Fitting a nanobody to the helices of ribosomal protein uS15

This site mixes greasy side chains with lysines, arginines and glutamates, so a binder has to cover nonpolar surface without stranding the charges beside it. The target is small ribosomal subunit protein uS15 from Mesomycoplasma hyopneumoniae, and the binder is a nanobody. Every structure here, and every gain, loss or tie, is a computed estimate rather than a measurement.

Target sequence: MISKARKQEIILKFGKNPKNTGNTSVQIALLTEDIERLKLHFLKNKKDKHSMRGFIAKVNKRKKLLNYLRINSFDTYKETIEALNIRK

Starting nanobody: EVQLQESGGGLVQAGGSLRLSCAASGRTFGVYIMGWFRQAPGKEREFVAEIYLSSGSTYYADSVKGRFTISRDNAKNTVYLQMNSLKPEDTAVYYCAATSLLSDLGVYWGQGTQVTVSS

Computed backbone of the complex, before any changes:
Amino acid sequence: MISKARKQEIILKFGKNPKNTGNTSVQIALLTEDIERLKLHFLKNKKDKHSMRGFIAKVNKRKKLLNYLRINSFDTYKETIEALNIRK
Amino acid sequence: EVQLQESGGGLVQAGGSLRLSCAASGRTFGVYIMGWFRQAPGKEREFVAEIYLSSGSTYYADSVKGRFTISRDNAKNTVYLQMNSLKPEDTAVYYCAATSLLSDLGVYWGQGTQVTVSS
Repeated sequence: MISKARKQEIILKFGKNPKNTGNTSVQIALLTEDIERLKLHFLKNKKDKHSMRGFIAKVNKRKKLLNYLRINSFDTYKETIEALNIRK
Repeated sequence: EVQLQESGGGLVQAGGSLRLSCAASGRTFGVYIMGWFRQAPGKEREFVAEIYLSSGSTYYADSVKGRFTISRDNAKNTVYLQMNSLKPEDTAVYYCAATSLLSDLGVYWGQGTQVTVSS
């Protein structure tokens, strides 16, 4: 679970763009941290089926949001990828 | 591909200290969380500690809080586990683990390093 302080840190880092694409970058960043946390969560809690469905949904939502940025603001897309170290 | 190499294991007396290291190599620019798990003979592998490399946030299993400290050196792509006030029940193979943004589902594992705490 992302802490409140960490969530605010992400919002400040990725929400600087005044357009709606800045909000999309924040969503992608929050999803990314949650996705990475969940990879280890399943090693800690092997029977948590509810989190698995949420995990898959988050991976799919992030794909959709990344595609939205790529189409609508390629500069923002590149900045988001670079800041998150996503290979594409 | 990310490769993880643990070091620093060994034999130590109860009450003693040991520092483990885990160096990441290969495609390390996507590594997001690094951490430690351990496995004692006949038991399931259990979580010990983790650190988020970007934020520095750390989390610990209850059994090690106050005794173990995880830290990072991002320039060397290395994390450390400082283990103080060691107990015989800390005896285990300690494994380094990492998540990467370059892997959709997987976690990378090191080979493990043995820690033995004698009474």

Residues are numbered sequentially along each chain, without an antibody numbering scheme. At the start, the binder's CDR1 loop lies against target E33, E36 and L40, and CDR2 reaches target R6, E33 and K44. CDR3 runs past target K39 toward F55 and the C-terminal tail, while framework aromatics cover target L40, L43 and K44. All swaps are in the binder, and each variant is built on and compared with the best design so far.

Could S103E/V107L, both in CDR3, weaken the interaction with the target?

Result: Yes, the predicted weakening is large. Binder S103 hydrogen-bonds through its backbone to target K39, and binder V107 rests against target K39, L40 and L43. With the longer side chains, no reliable bound arrangement emerges. Crowding is plausible, but either swap could be responsible, and both are dropped.

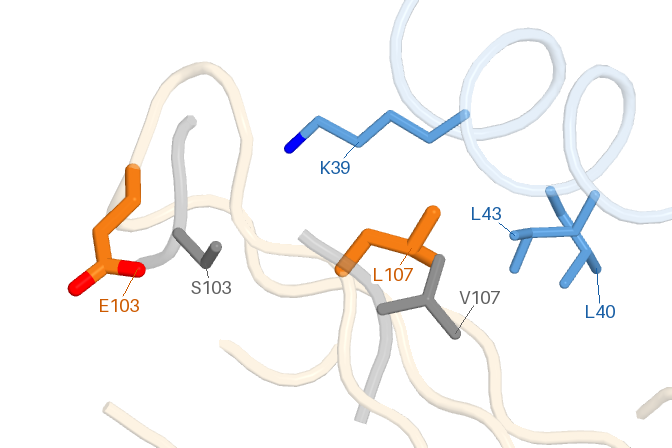
S103E/V107L beside target K39, L40 and L43, with old side chains gray, new ones orange and target residues blue. In every panel, a dashed line is a polar contact in that particular model; a bond that most other predictions lack is treated as absent in the text.

What would you expect from R27I/S103M, in CDR1 and CDR3?

Result: Expect much weaker binding. Binder R27 has no lasting contact with the target, whereas S103 bonds to target K39. The variant cannot be placed with confidence and is discarded. A long side chain at 103 may fit poorly, though it again comes with a second swap.

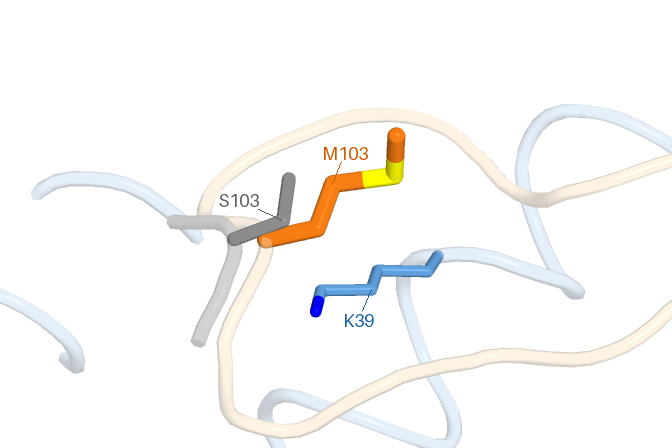
S103M beside target K39.

Statement: F29S, in CDR1, would impair recognition of the target. True?

Result: True, recognition is predicted to suffer. Binder F29 only grazes target N85, while the serine lies against target R87 and K88, and binder L101 gains contact with target T32. These added contacts do not explain the loss; the phenylalanine may help shape its own loop. F29 stays.

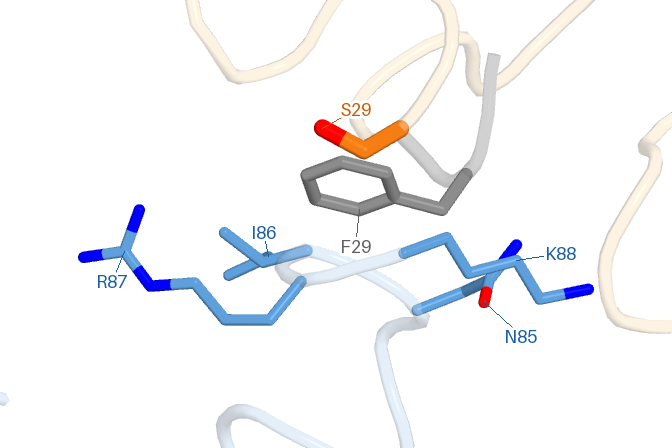
F29S with target N85, I86, R87 and K88.

Could S103D, in CDR3, weaken the interaction?

Result: Yes, the model suggests it does. The backbone bond to target K39 survives, and binder D104 gains a salt bridge to target R62. Farther away, binder F47 and E50 trade target K44 for H41, giving up a salt bridge, and binder F37 leaves target L43. The nanobody seems to settle differently at a net cost, so the swap is set aside.

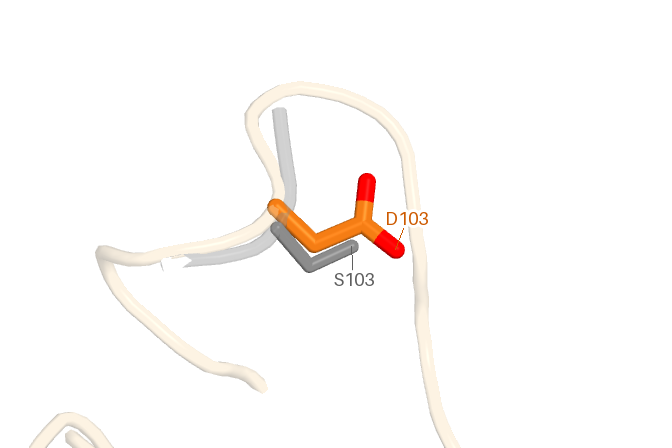
S103D, with no target residue near enough to be drawn.

What would you expect if L105Y were applied to CDR3?

Result: Expect stronger binding, probably. The leucine touches target F55 alone, while the tyrosine spans target F55 and V59, and neighboring binder D104 also comes against V59. A broad aromatic ring likely covers this nonpolar patch more fully. The L105Y variant becomes the best design so far.

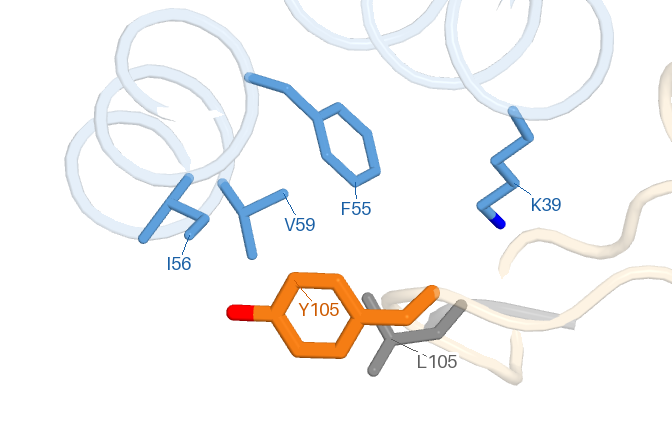
L105Y with target K39, F55, I56 and V59.

Statement: F29S/L101H, in CDR1 and CDR3, would impair recognition. True?

Result: True, the prediction is for poorer recognition. Binder S29 turns a glancing touch into a backbone hydrogen bond with target N85. The histidine keeps the leucine's contacts with target E36 and L84, adds T32 and I86, and bonds to the L84 backbone. Binder Y32 also bonds to target R6. These gains leave the decline unexplained, and the pair is not kept.

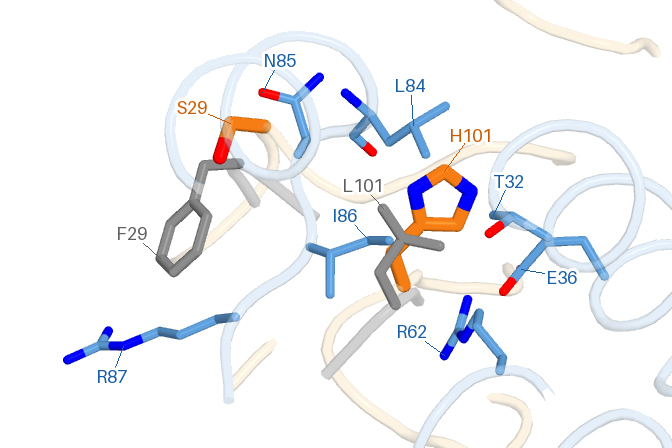
F29S/L101H with target T32, E36, R62 and L84 through R87.

Could Y52S/Y105V, in CDR2 and CDR3, weaken the interaction?

Result: Yes, and by a wide margin in the model. Binder Y52 leans on target E33, and binder Y105 covers target F55 and V59. With both rings replaced by small side chains, no dependable complex is found. Lost packing is a reasonable inference, although the cost cannot be divided between the swaps. Both tyrosines stay.

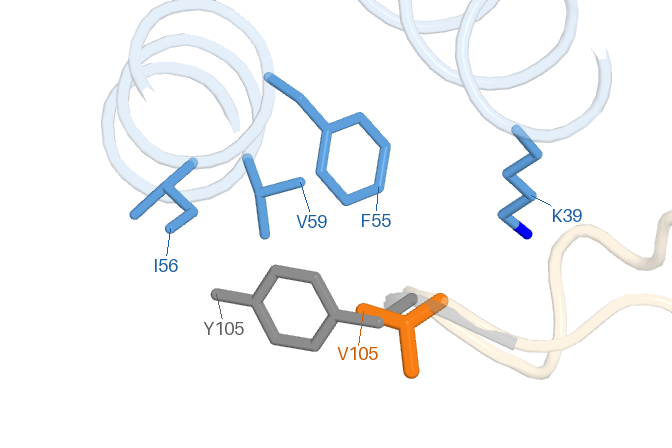
Y105V with target K39, F55, I56 and V59.

What would you expect from L101H alone, in CDR3?

Result: Expect far weaker binding. Where the leucine sits against target E36 and L84, the histidine moves to target N85 and I86, and binder Y52 loses target E33. In this setting the polar ring appears unable to hold the leucine's place, and the variant is dropped.

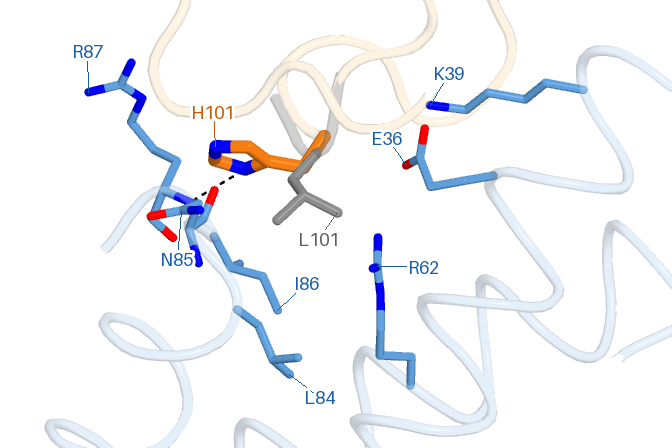
L101H with target E36, K39, R62 and L84 through R87.

Statement: L101H/S103D, both in CDR3, would impair recognition. True?

Result: Not true; recognition is predicted to improve. Binder H101 now lies against target T32 and L84, hydrogen-bonds to target N85, and bonds through its own backbone to target R62. Binder D103 keeps the backbone bond to target K39. The target's tail is engaged further, as binder F29 meets N85 and forms a backbone-to-backbone bond with I86, and binder L53 also contacts I86.

Each swap loses alone, although S103D was tried before Y105 was present. Together they may favor a loop shape that seats the histidine well. Both are carried forward with L105Y as the best design so far.

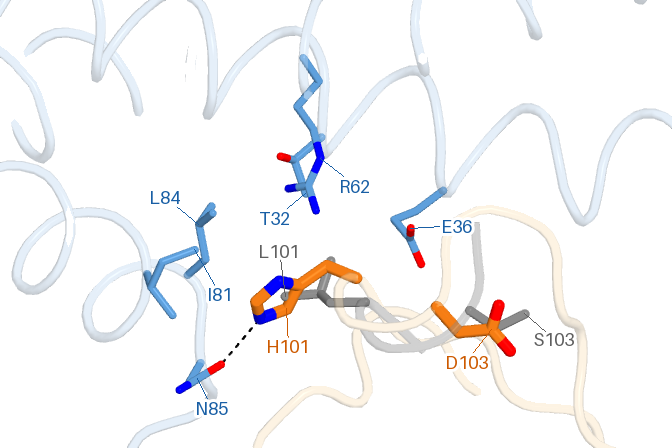
L101H/S103D with target T32, E36, R62, I81, L84 and N85.

Could T99M, in CDR3, weaken the interaction?

Result: Yes, severely, according to the prediction. Binder T99 hydrogen-bonds to target E36 while nestling against target K39 and L40. Methionine is longer and has no hydroxyl, so it probably both crowds the spot and forfeits the bond. No convincing bound structure results, and T99 stays.

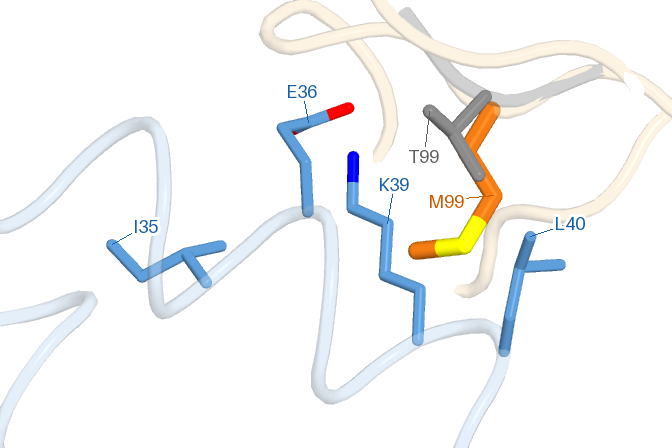
T99M laid onto the earlier design's pose, with target I35, E36, K39 and L40.

What would you expect if G106Y were applied to CDR3?

Result: Expect a large drop in binding. Binder G106 just brushes target K39, and the tyrosine variant has no trustworthy placement on the target. There may be no room for a ring, or the loop may need glycine's backbone freedom. The glycine is kept.

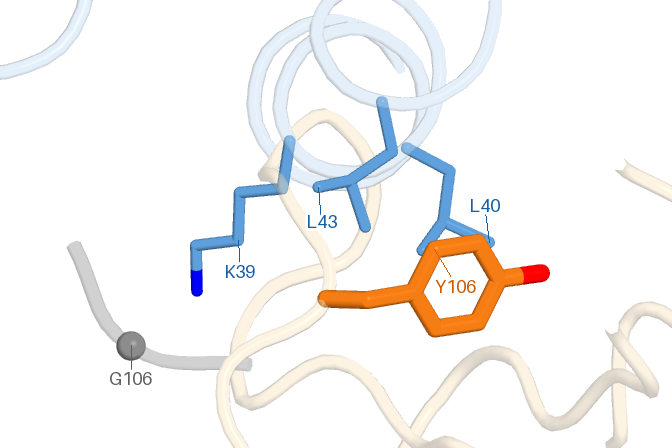
G106Y laid onto the earlier design's pose, with target K39, L40 and L43.

Statement: I33V, in CDR1, would impair recognition. True?

Result: True, and the predicted damage is large. Binder I33 fits against target E36 and L40. Valine is only one carbon smaller, yet the model no longer settles on a complex. This suggests that the packing depends on isoleucine's full reach, and I33 stays.

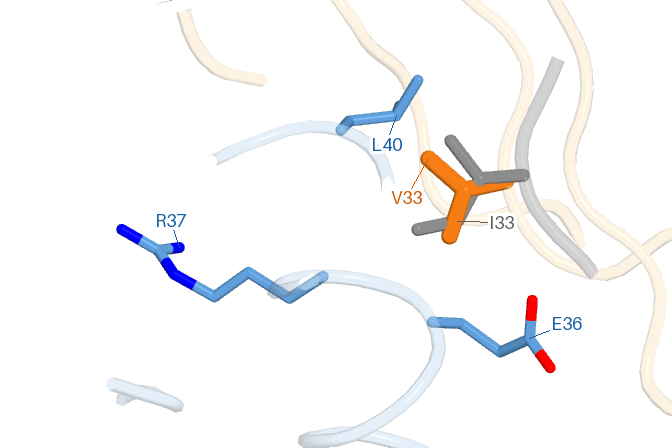
I33V with target E36, R37 and L40.

Could G30V, in CDR1, weaken the interaction?

Result: Yes, it is expected to weaken it greatly. Binder G30 makes only passing contact with target N85, but with valine the bound arrangement becomes uncertain. A branched side chain could distort the loop right beside binder F29, which bonds to the target's tail. The swap is dropped.

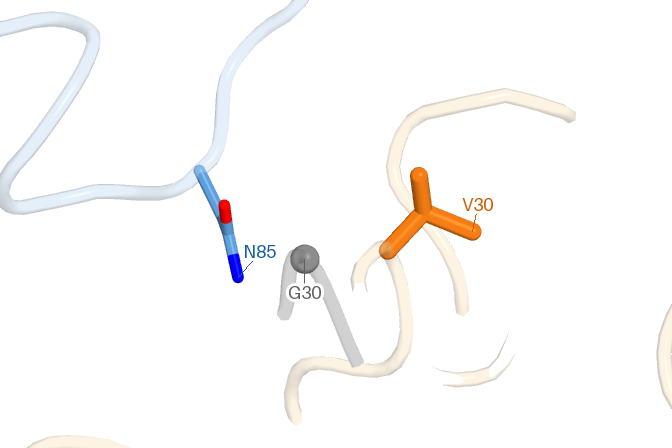
G30V beside target N85.

What would you expect from D104E, in CDR3?

Result: Expect roughly unchanged binding. Binder D104 touches target V59 and forms a salt bridge with target K63. Glutamate does both and also lies along K63, while binder H101 picks up target E36. The flexible lysine can presumably meet an acid of either length. With no clear gain, D104 stays.

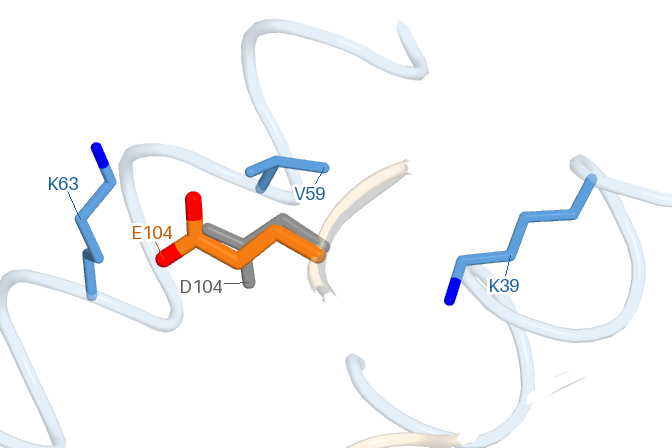
D104E with target K39, V59 and K63.

Statement: L53D, in CDR2, would impair recognition. True?

Result: True, the computed outcome is less favorable. The aspartate retains the leucine's contact with target I86 and adds a salt bridge to target R87. Binder S54 gains contacts with target R6 and I86, and binder H101 with target E36. The contacts alone do not account for the decline, but an exposed salt bridge may not repay the cost of putting a charge against nonpolar I86. L53 is kept.

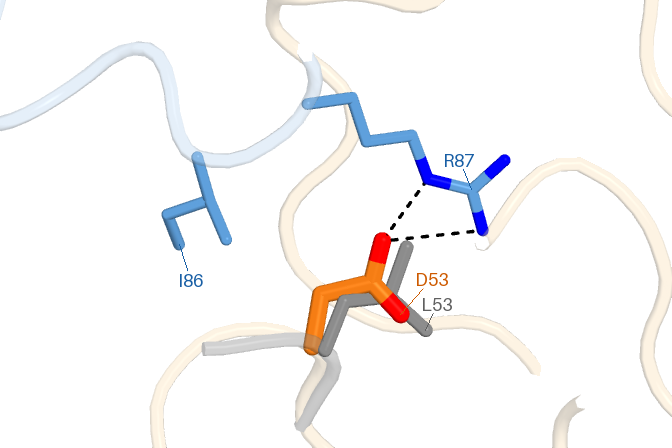
L53D with target I86 and R87.

Could D104S/Y105P, both in CDR3, weaken the interaction?

Result: Yes, the predicted loss is large. The swaps remove the acid paired with target K63 and the ring covering target F55 and V59, and proline also constrains the backbone. Any of these changes could explain why no credible complex appears. Neither swap is kept.

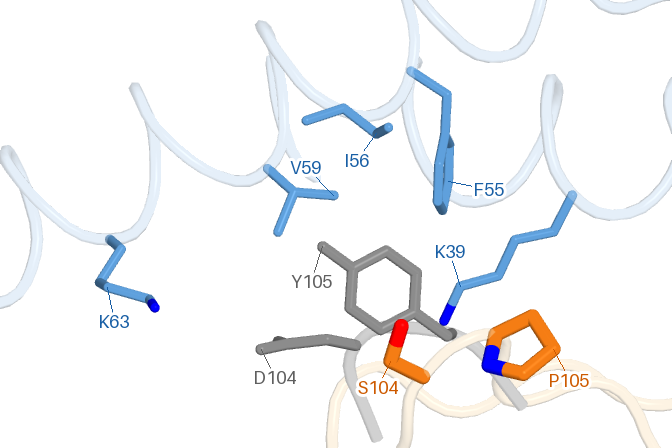
D104S/Y105P with target K39, F55, I56, V59 and K63.

What would you expect from Y32R/D104G, in CDR1 and CDR3?

Result: Expect binding to fall sharply. Binder Y32 lies across target T32, E33 and E36 and hydrogen-bonds to E33. Arginine might seem suited to those acids, but it lacks the tyrosine's broad ring, and glycine at 104 cannot form the salt bridge to target K63. The variant finds no reliable placement and is discarded, with neither swap singled out.

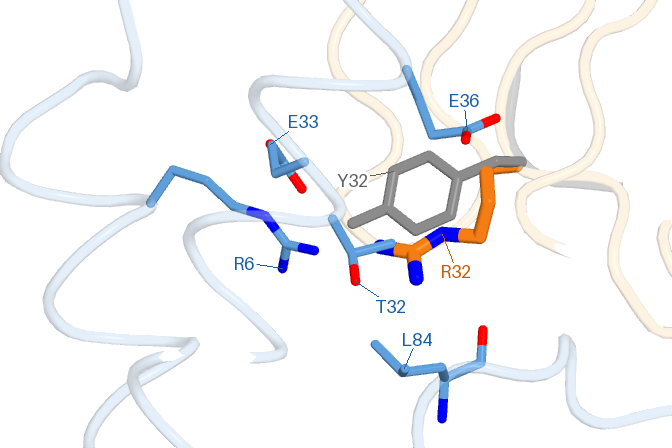
Y32R laid onto the earlier design's pose, with target R6, T32, E33, E36 and L84.

Statement: Y32L/D104H, in CDR1 and CDR3, would impair recognition. True?

Result: True, with a large predicted decline. Binder L32 touches target E36 and I86 but loses T32 and the bond to E33. Binder H104 rests on target V59 and K63 without a salt bridge. Binder H101 gains packing and a backbone bond with target E36, while binder V107 leaves target L40. The missing polar bonds are a plausible cause, though the two swaps cannot be separated. Both are dropped.

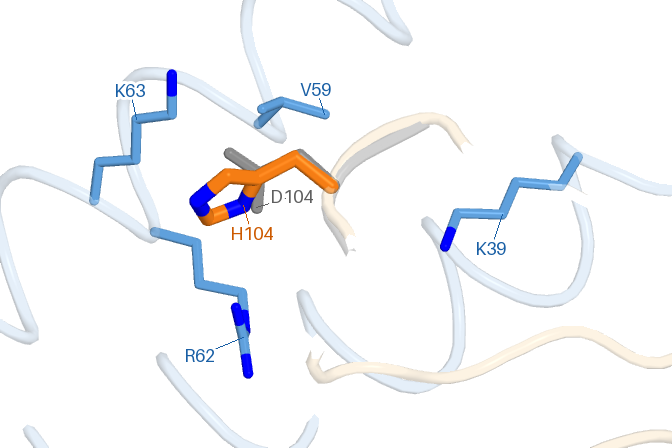
D104H with target K39, V59, R62 and K63.

The best design overall is L101H/S103D/L105Y. It is predicted to bind far better than the starting nanobody, and its interface is modelled with confidence.

Final sequence: EVQLQESGGGLVQAGGSLRLSCAASGRTFGVYIMGWFRQAPGKEREFVAEIYLSSGSTYYADSVKGRFTISRDNAKNTVYLQMNSLKPEDTAVYYCAATSHLDDYGVYWGQGTQVTVSS

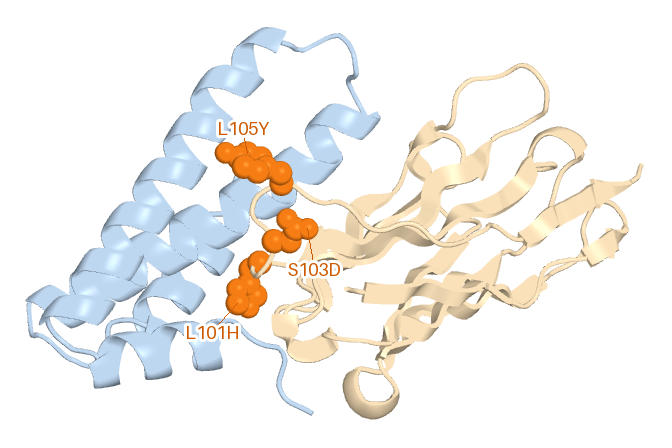
The final complex, with the target pale blue, the binder pale orange and the side chains that differ from the start as orange spheres.

Against this target, the predictions favor a close fit around target E36, K39 and L40, with isoleucine at binder position 33 and a small, hydrogen-bonding threonine at 99. Binder V107 and the framework aromatics extend that cover to target L43 and K44, and binder E50 pairs with K44. The clearest single gain comes from tyrosine at binder 105, spanning target F55 and V59. Beside it, either acid at binder 104 suits target K63. Tyrosines at binder 32 and 52, both facing target E33, look worth keeping, although they were only replaced alongside other swaps.

Near the target's tail, the predictions favor phenylalanine at binder 29, leucine at 53, and histidine at 101 only in company with aspartate at 103. They argue against replacing the glycines at binder 30 and 106 with bulky residues, trimming I33, lengthening T99 or placing an acid against target I86. Long side chains at binder 103 are also suspect, on less direct evidence. Extra hydrogen bonds or salt bridges count only when the whole interface is predicted to benefit.